Biochemist: The target is the RCK N-terminal domain of KefB, a putative potassium efflux antiporter from Alkalimonas amylolytica.

Target sequence: QQHVVIAGFGRIGQGVAQFLQKEQVPYIGLDLDAARVKNARLADVPVFYADSTDPDTLIAVGLAKARLLVISHEDLSAALTTLRHARTLHPDLPVIVRTRDESHVAELRQAGATEVIP

Starting nanobody: EVQLVESGGGLVQPGGSLRLSCAASGFTFSKNFMSWVRQAPGKGLEWIGRIYVLGDTDYNPSLQSLVTISRDNSKNTLYLQMNSLRAEDTATYYCARDKDVFLGNFDYWGQGTTVTVSS

Predicted starting complex, target first:
Amino acid sequence: QQHVVIAGFGRIGQGVAQFLQKEQVPYIGLDLDAARVKNARLADVPVFYADSTDPDTLIAVGLAKARLLVISHEDLSAALTTLRHARTLHPDLPVIVRTRDESHVAELRQAGATEVIP
Amino acid sequence: EVQLVESGGGLVQPGGSLRLSCAASGFTFSKNFMSWVRQAPGKGLEWIGRIYVLGDTDYNPSLQSLVTISRDNSKNTLYLQMNSLRAEDTATYYCARDKDVFLGNFDYWGQGTTVTVSS
């Protein structure tokens, strides 16, 4: 599979998905907002109710065979936890983290992010 | 062919409210981001806000308290609710399809509906 996993499907995640759809790149979204997941089901958008900080979730969505992980959580703890699990499951996977500000860029890079975009 | 048709404009008194509609056809409405944009007489285009596929919204900060954008995917319709209208809100209001939300590009526009705020 050569899909993109998008952890967090708010405004940033939806924008990434719009780009991927236009480029015909398969993707799977993860979100804990029940309203977003309901709306995704109604719109036939592949977003699942799931916690990306749970390594079993990352296994279930096939992270080991993904081409890219995009983390768009604002919560630093959630982003770091997701990163650590992703690096365990797929040491060489490109991982992009979208963050609210620059204050944690170095920490996210040290934890394994390929690119951190504030 | 993509069609966006705005309606609901007209004359309204200061302090009043108005809801504009945008009927969409010719594309899969539910999978597209949509925006409202306005143009006051003799002025440039002013972005009002957008609604994402999953219902999230962004607003121009200067208008955020006055407007609410919603969508009804079952009716292929985009809405703009405007409250506490002022004379400066007199403009032609357009709905537009967002082509690339990160670049702010719109690839298709409606014809516009005119709102006049006057005593």

How does the nanobody sit?

Structural biologist: All structures and outcomes here are computed, with no experiment behind them. Numbering is sequential along each chain. CDR2 lies against the target's Arg11, Gln14, Arg36 and Asn39. CDR3 meets the target helix carrying Gly15, Val16, Gln18 and Lys22, while CDR1 touches that helix and target Asp44.

Biochemist: The first round combines p.Phe33Leu, p.Leu54Met and p.Thr57Gln. In CDR1, Phe33 touches target Gln14, Gly15 and Gln18. In CDR2, Leu54 nestles among target Phe9, Gln14, Arg36, Asn39 and Ala40, and Thr57's backbone hydrogen-bonds to Arg11. What happens to the interaction?

Structural biologist: It is predicted to hold, so the start remains the working design. Met54 adds target Val45, Leu33 keeps only Gln18, and Gln57 retains the backbone bond. Binder Val53 and Lys99 lose backbone bonds, so gains and losses may cancel.

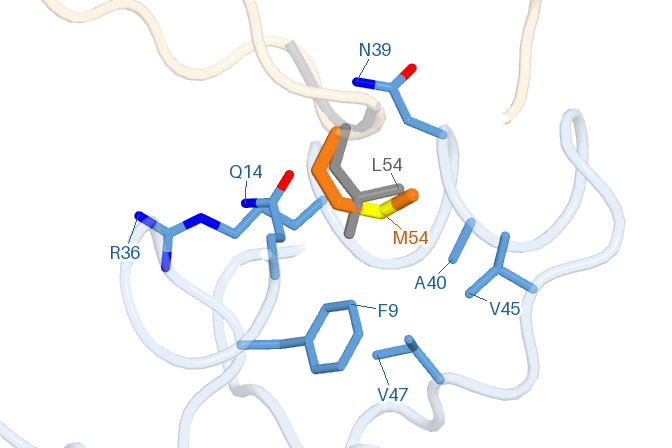
The p.Leu54Met site, old side chain gray and new orange, with target residues including Phe9, Gln14 and Val45 in blue. Each close-up shows one of several predicted models, with close polar atoms joined by dashes; a bond that most other predictions lack is treated as absent in the text.

Biochemist: Next come p.Ser30Val, p.Asp58Tyr and p.Leu103Arg. Ser30 in CDR1 grazes target Ala43, Asp58 in CDR2 salt-bridges target Arg11, and Leu103 in CDR3 has no lasting contact. Is binding up, down or flat?

Structural biologist: Sharply up in the prediction, and all three enter the working design. Val30 rests on Ala43, Tyr58 lies against Arg11, and Arg103 finds no stable partner. Binder Lys99 gains a backbone bond to target Gln18. Aromatic rings often pair well with arginine, but no single substitution can be credited.

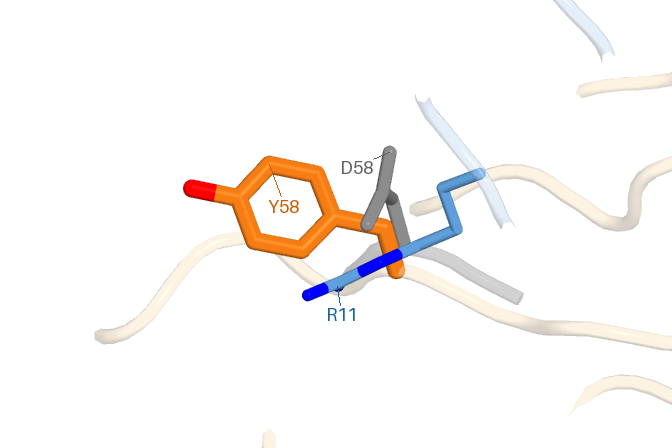
The p.Asp58Tyr site with target Arg11.

Biochemist: Asp56 in CDR2 touches target Arg11, hydrogen-bonds to Gln14 and salt-bridges Arg36. What's the binding outcome of p.Asp56Trp?

Structural biologist: A large predicted reduction, so Asp56 stays. The variant cannot be placed reliably on the target. A bulky, neutral ring probably cannot replace a small carboxylate beside those arginines.

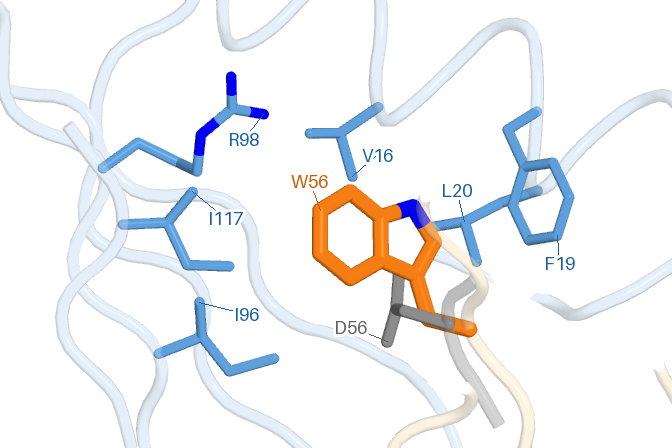
The p.Asp56Trp site, old binder overlaid on the new pose, with target residues including Val16, Phe19 and Leu20.

Biochemist: Lys31 in CDR1 now hydrogen-bonds to the backbone of target Ala43. Does p.Lys31Asn cost us anything?

Structural biologist: No predicted cost, though no gain either, so Lys31 remains. Asn31 only brushes Ala43, and binder Lys99 loses its backbone bond to target Lys22, suggesting neither bond is essential.

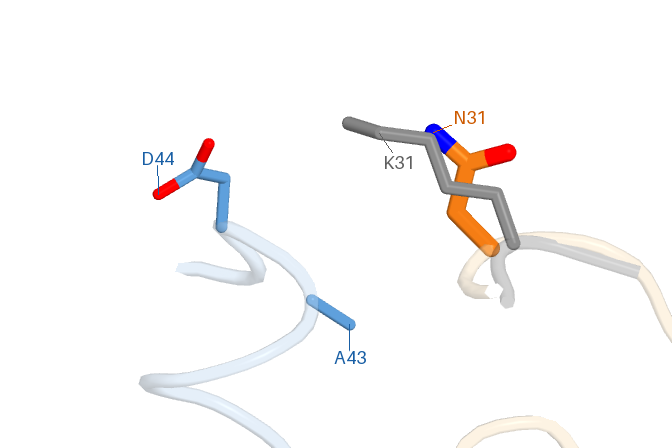
The p.Lys31Asn site with target Ala43 and Asp44.

Biochemist: Back to binder Asp56, among target Arg11, Gln14 and Arg36. What does p.Asp56Gln do to binding?

Structural biologist: It greatly weakens predicted binding and is discarded. Again, the pose is uncertain. Glutamine can hydrogen-bond but is longer and uncharged, so both replacements point to a need for aspartate's charge, its compactness, or both.

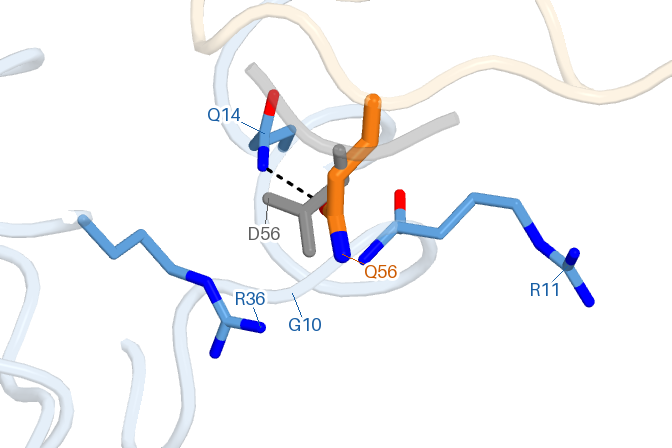
The p.Asp56Gln site with target Arg11, Gln14 and Arg36.

Biochemist: Asn105 in CDR3 makes no persistent target contact. What does p.Asn105Asp do to the interaction?

Structural biologist: It tightens the modelled interaction slightly and is kept. Asp105 has no regular partner on the target either, so contacts don't explain the gain.

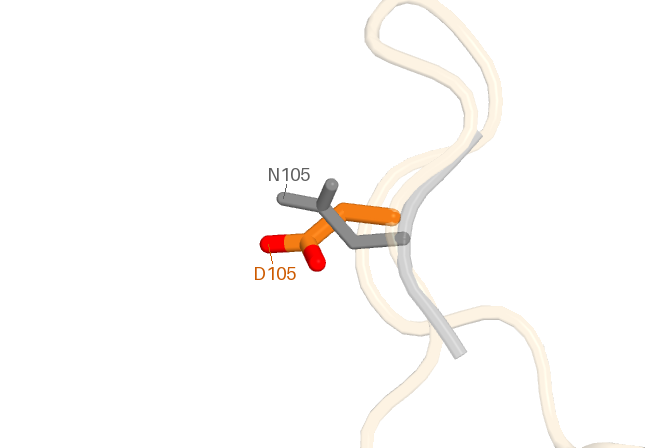
The p.Asn105Asp site, with no target residue near enough to show.

Biochemist: Tyr52 in CDR2 leans on target Arg11 and Gln14. Up, down or flat for p.Tyr52Trp?

Structural biologist: Far down, as computed, so Tyr52 stays. No dependable pose emerges. The larger ring may not fit where tyrosine does.

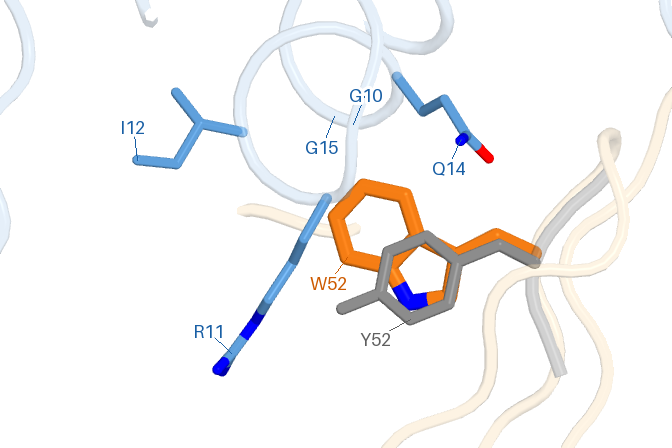
The p.Tyr52Trp site with target Arg11, Ile12 and Gln14.

Biochemist: Now p.Tyr58Asp, p.Phe102Ile and p.Phe106Tyr together. Binder Tyr58 touches target Arg11. In CDR3, Phe102 covers target Gly15 and Val16, while Phe106 lacks a consistent contact. What's the outcome?

Structural biologist: A reduction in predicted binding, so none is kept. Asp58 restores the salt bridge, Ile102 loses Val16, and Tyr106 stays unengaged. Losing the aromatic ring at 58 or 102 could be responsible, but this round cannot separate the substitutions.

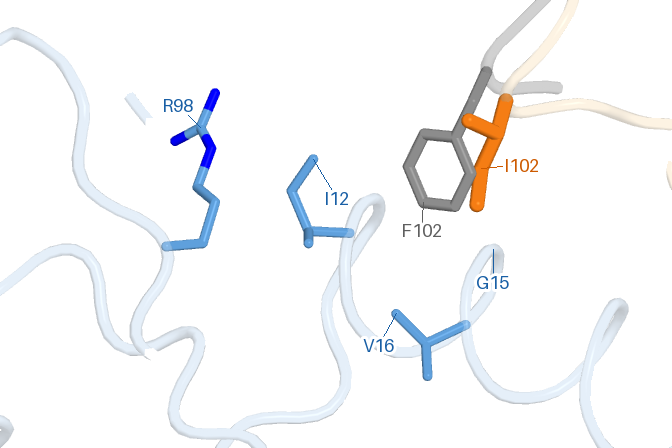
The p.Phe102Ile site with target Ile12, Gly15, Val16 and Arg98.

Biochemist: Gly55 in CDR2 scarcely reaches target Asn39. Does p.Gly55His cost any binding?

Structural biologist: No, it gains slightly in the prediction and joins the working design. His55 settles against Asn39, probably supplying surface that glycine, with no side chain, cannot.

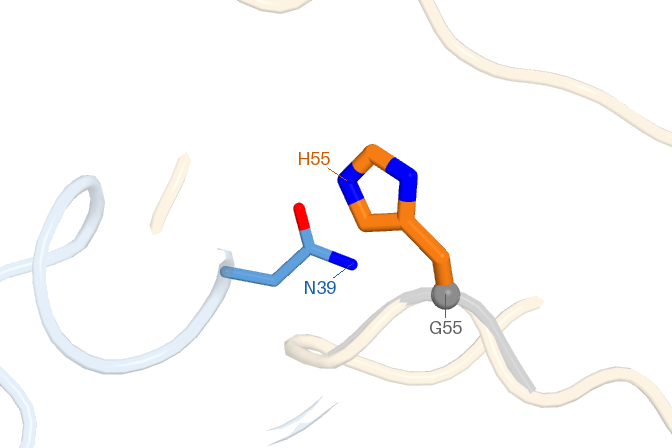
The p.Gly55His site with target Asn39.

Biochemist: Asn32 in CDR1 has no sustained target contact. What does p.Asn32Ser do?

Structural biologist: It strengthens predicted binding and is carried forward. Ser32 doesn't engage the target either, but binder Lys31 now rests against target Asp44, and binder Val53 against Gln14. The smaller residue may help the loops settle.

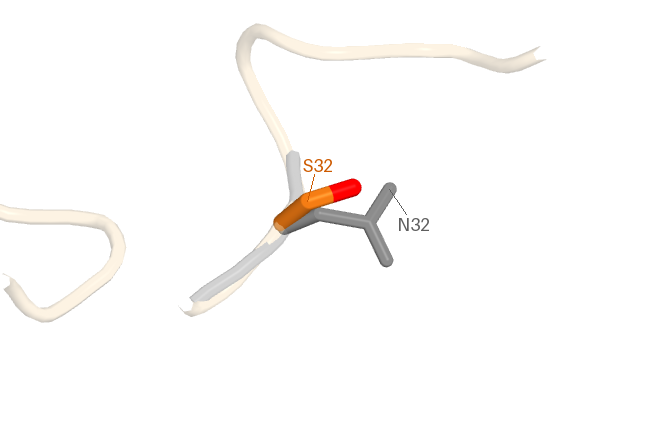
The p.Asn32Ser site, with no target residue in drawing range.

Biochemist: Lys99 in CDR3 hydrogen-bonds through its backbone to target Gln18 and Lys22. How does p.Lys99Asn change the interaction?

Structural biologist: Nothing notable is predicted, so Lys99 stays. Asn99 keeps those bonds and adds another to Lys22, while binder Lys31 loses its packing against Asp44. The backbone seems to matter more than the side chain here.

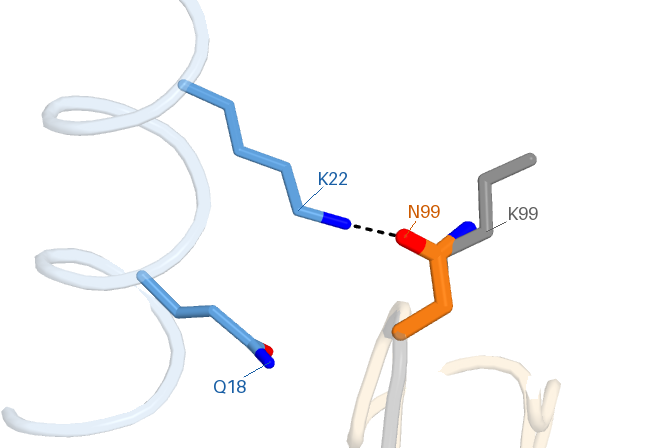
The p.Lys99Asn site with target Gln18 and Lys22.

Biochemist: Binder Lys31 sits against target Asp44. Up, down or flat with p.Lys31Phe?

Structural biologist: Predicted binding goes down, and the substitution is dropped. Phe31 spreads over target Ala43, Asp44 and Val45. Binder Lys99 loses its bond to Lys22, but that also happens with Asn31 at no apparent cost. More likely, a hydrophobic ring is a poor neighbour for acidic Asp44.

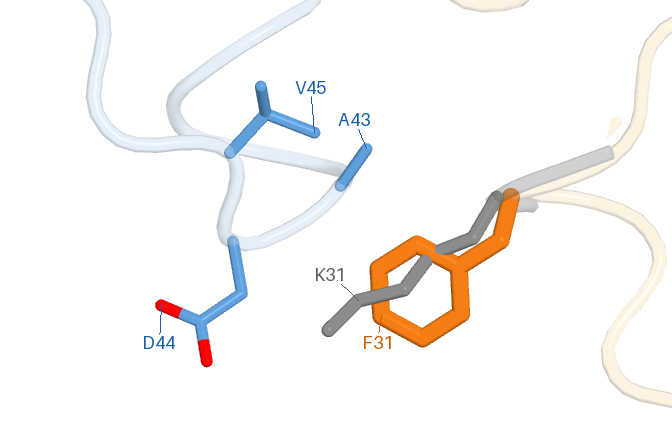
The p.Lys31Phe site with target Ala43, Asp44 and Val45.

Biochemist: Binder Val30 rests on target Ala43. What's the outcome of reverting it with p.Val30Ser?

Structural biologist: No meaningful predicted shift, so Val30 remains. Ser30 merely skims Ala43, and binder Thr57 loses its bond to target Arg11. The second round's gain therefore probably owes more to Tyr58 or Arg103, with contacts pointing toward Tyr58.

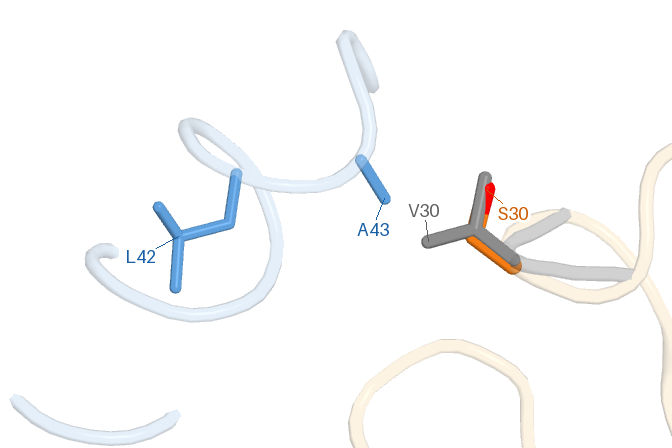
The p.Val30Ser site with target Leu42 and Ala43.

Biochemist: Asp98 in CDR3 makes a backbone hydrogen bond to target Gln18. What does p.Asp98Ser do to binding?

Structural biologist: It weakens modelled binding, so Asp98 stays. Ser98 hardly meets Gln18. Binder Val101 gains packing there, but Lys31 and Val53 lose theirs on target Asp44 and Gln14. Aspartate may support the loop shape that positions its own backbone.

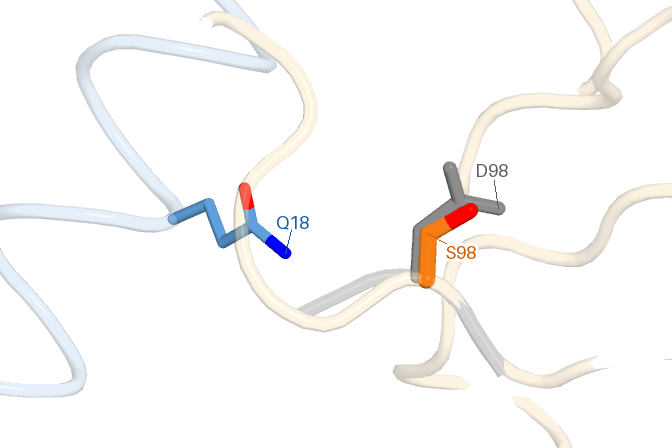
The p.Asp98Ser site with target Gln18.

Biochemist: Which design comes out best?

Structural biologist: The one carrying p.Ser30Val, p.Asn32Ser, p.Gly55His, p.Asp58Tyr, p.Leu103Arg and p.Asn105Asp. Its predicted binding is far better than the start's, with a confidently modelled interface.

Final sequence: EVQLVESGGGLVQPGGSLRLSCAASGFTFVKSFMSWVRQAPGKGLEWIGRIYVLHDTYYNPSLQSLVTISRDNSKNTLYLQMNSLRAEDTATYYCARDKDVFRGDFDYWGQGTTVTVSS

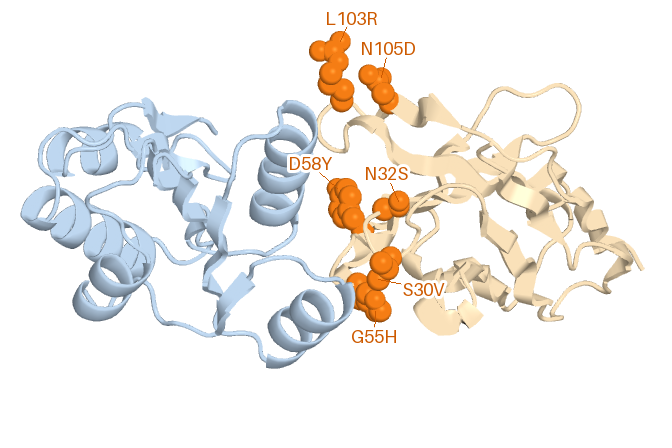
The final complex, target pale blue and binder pale orange, with side chains changed from the start as orange spheres.

Biochemist: So what does this target want from a binder?

Structural biologist: The predictions favor an interface centred on CDR2: small, acidic Asp56 beside target Arg11, Gln14 and Arg36, Tyr52 against Arg11 and Gln14, and a hydrophobic residue at 54 near target Phe9. His55 adds a little. Aromatic Tyr58 against target Arg11 and Phe102 over target Gly15 and Val16 look useful, though neither is tested alone.

They also favor binder Ser32, Asp98 and, slightly, Asp105, perhaps through loop shape, with CDR3's backbone bonded to target Gln18. Binder positions 30 and 99 tolerate the alternatives tried, and 31 seems best kept polar. They argue against larger, neutral residues at 56, tryptophan at 52, serine at 98 and phenylalanine at 31, even though that ring touches more of the target.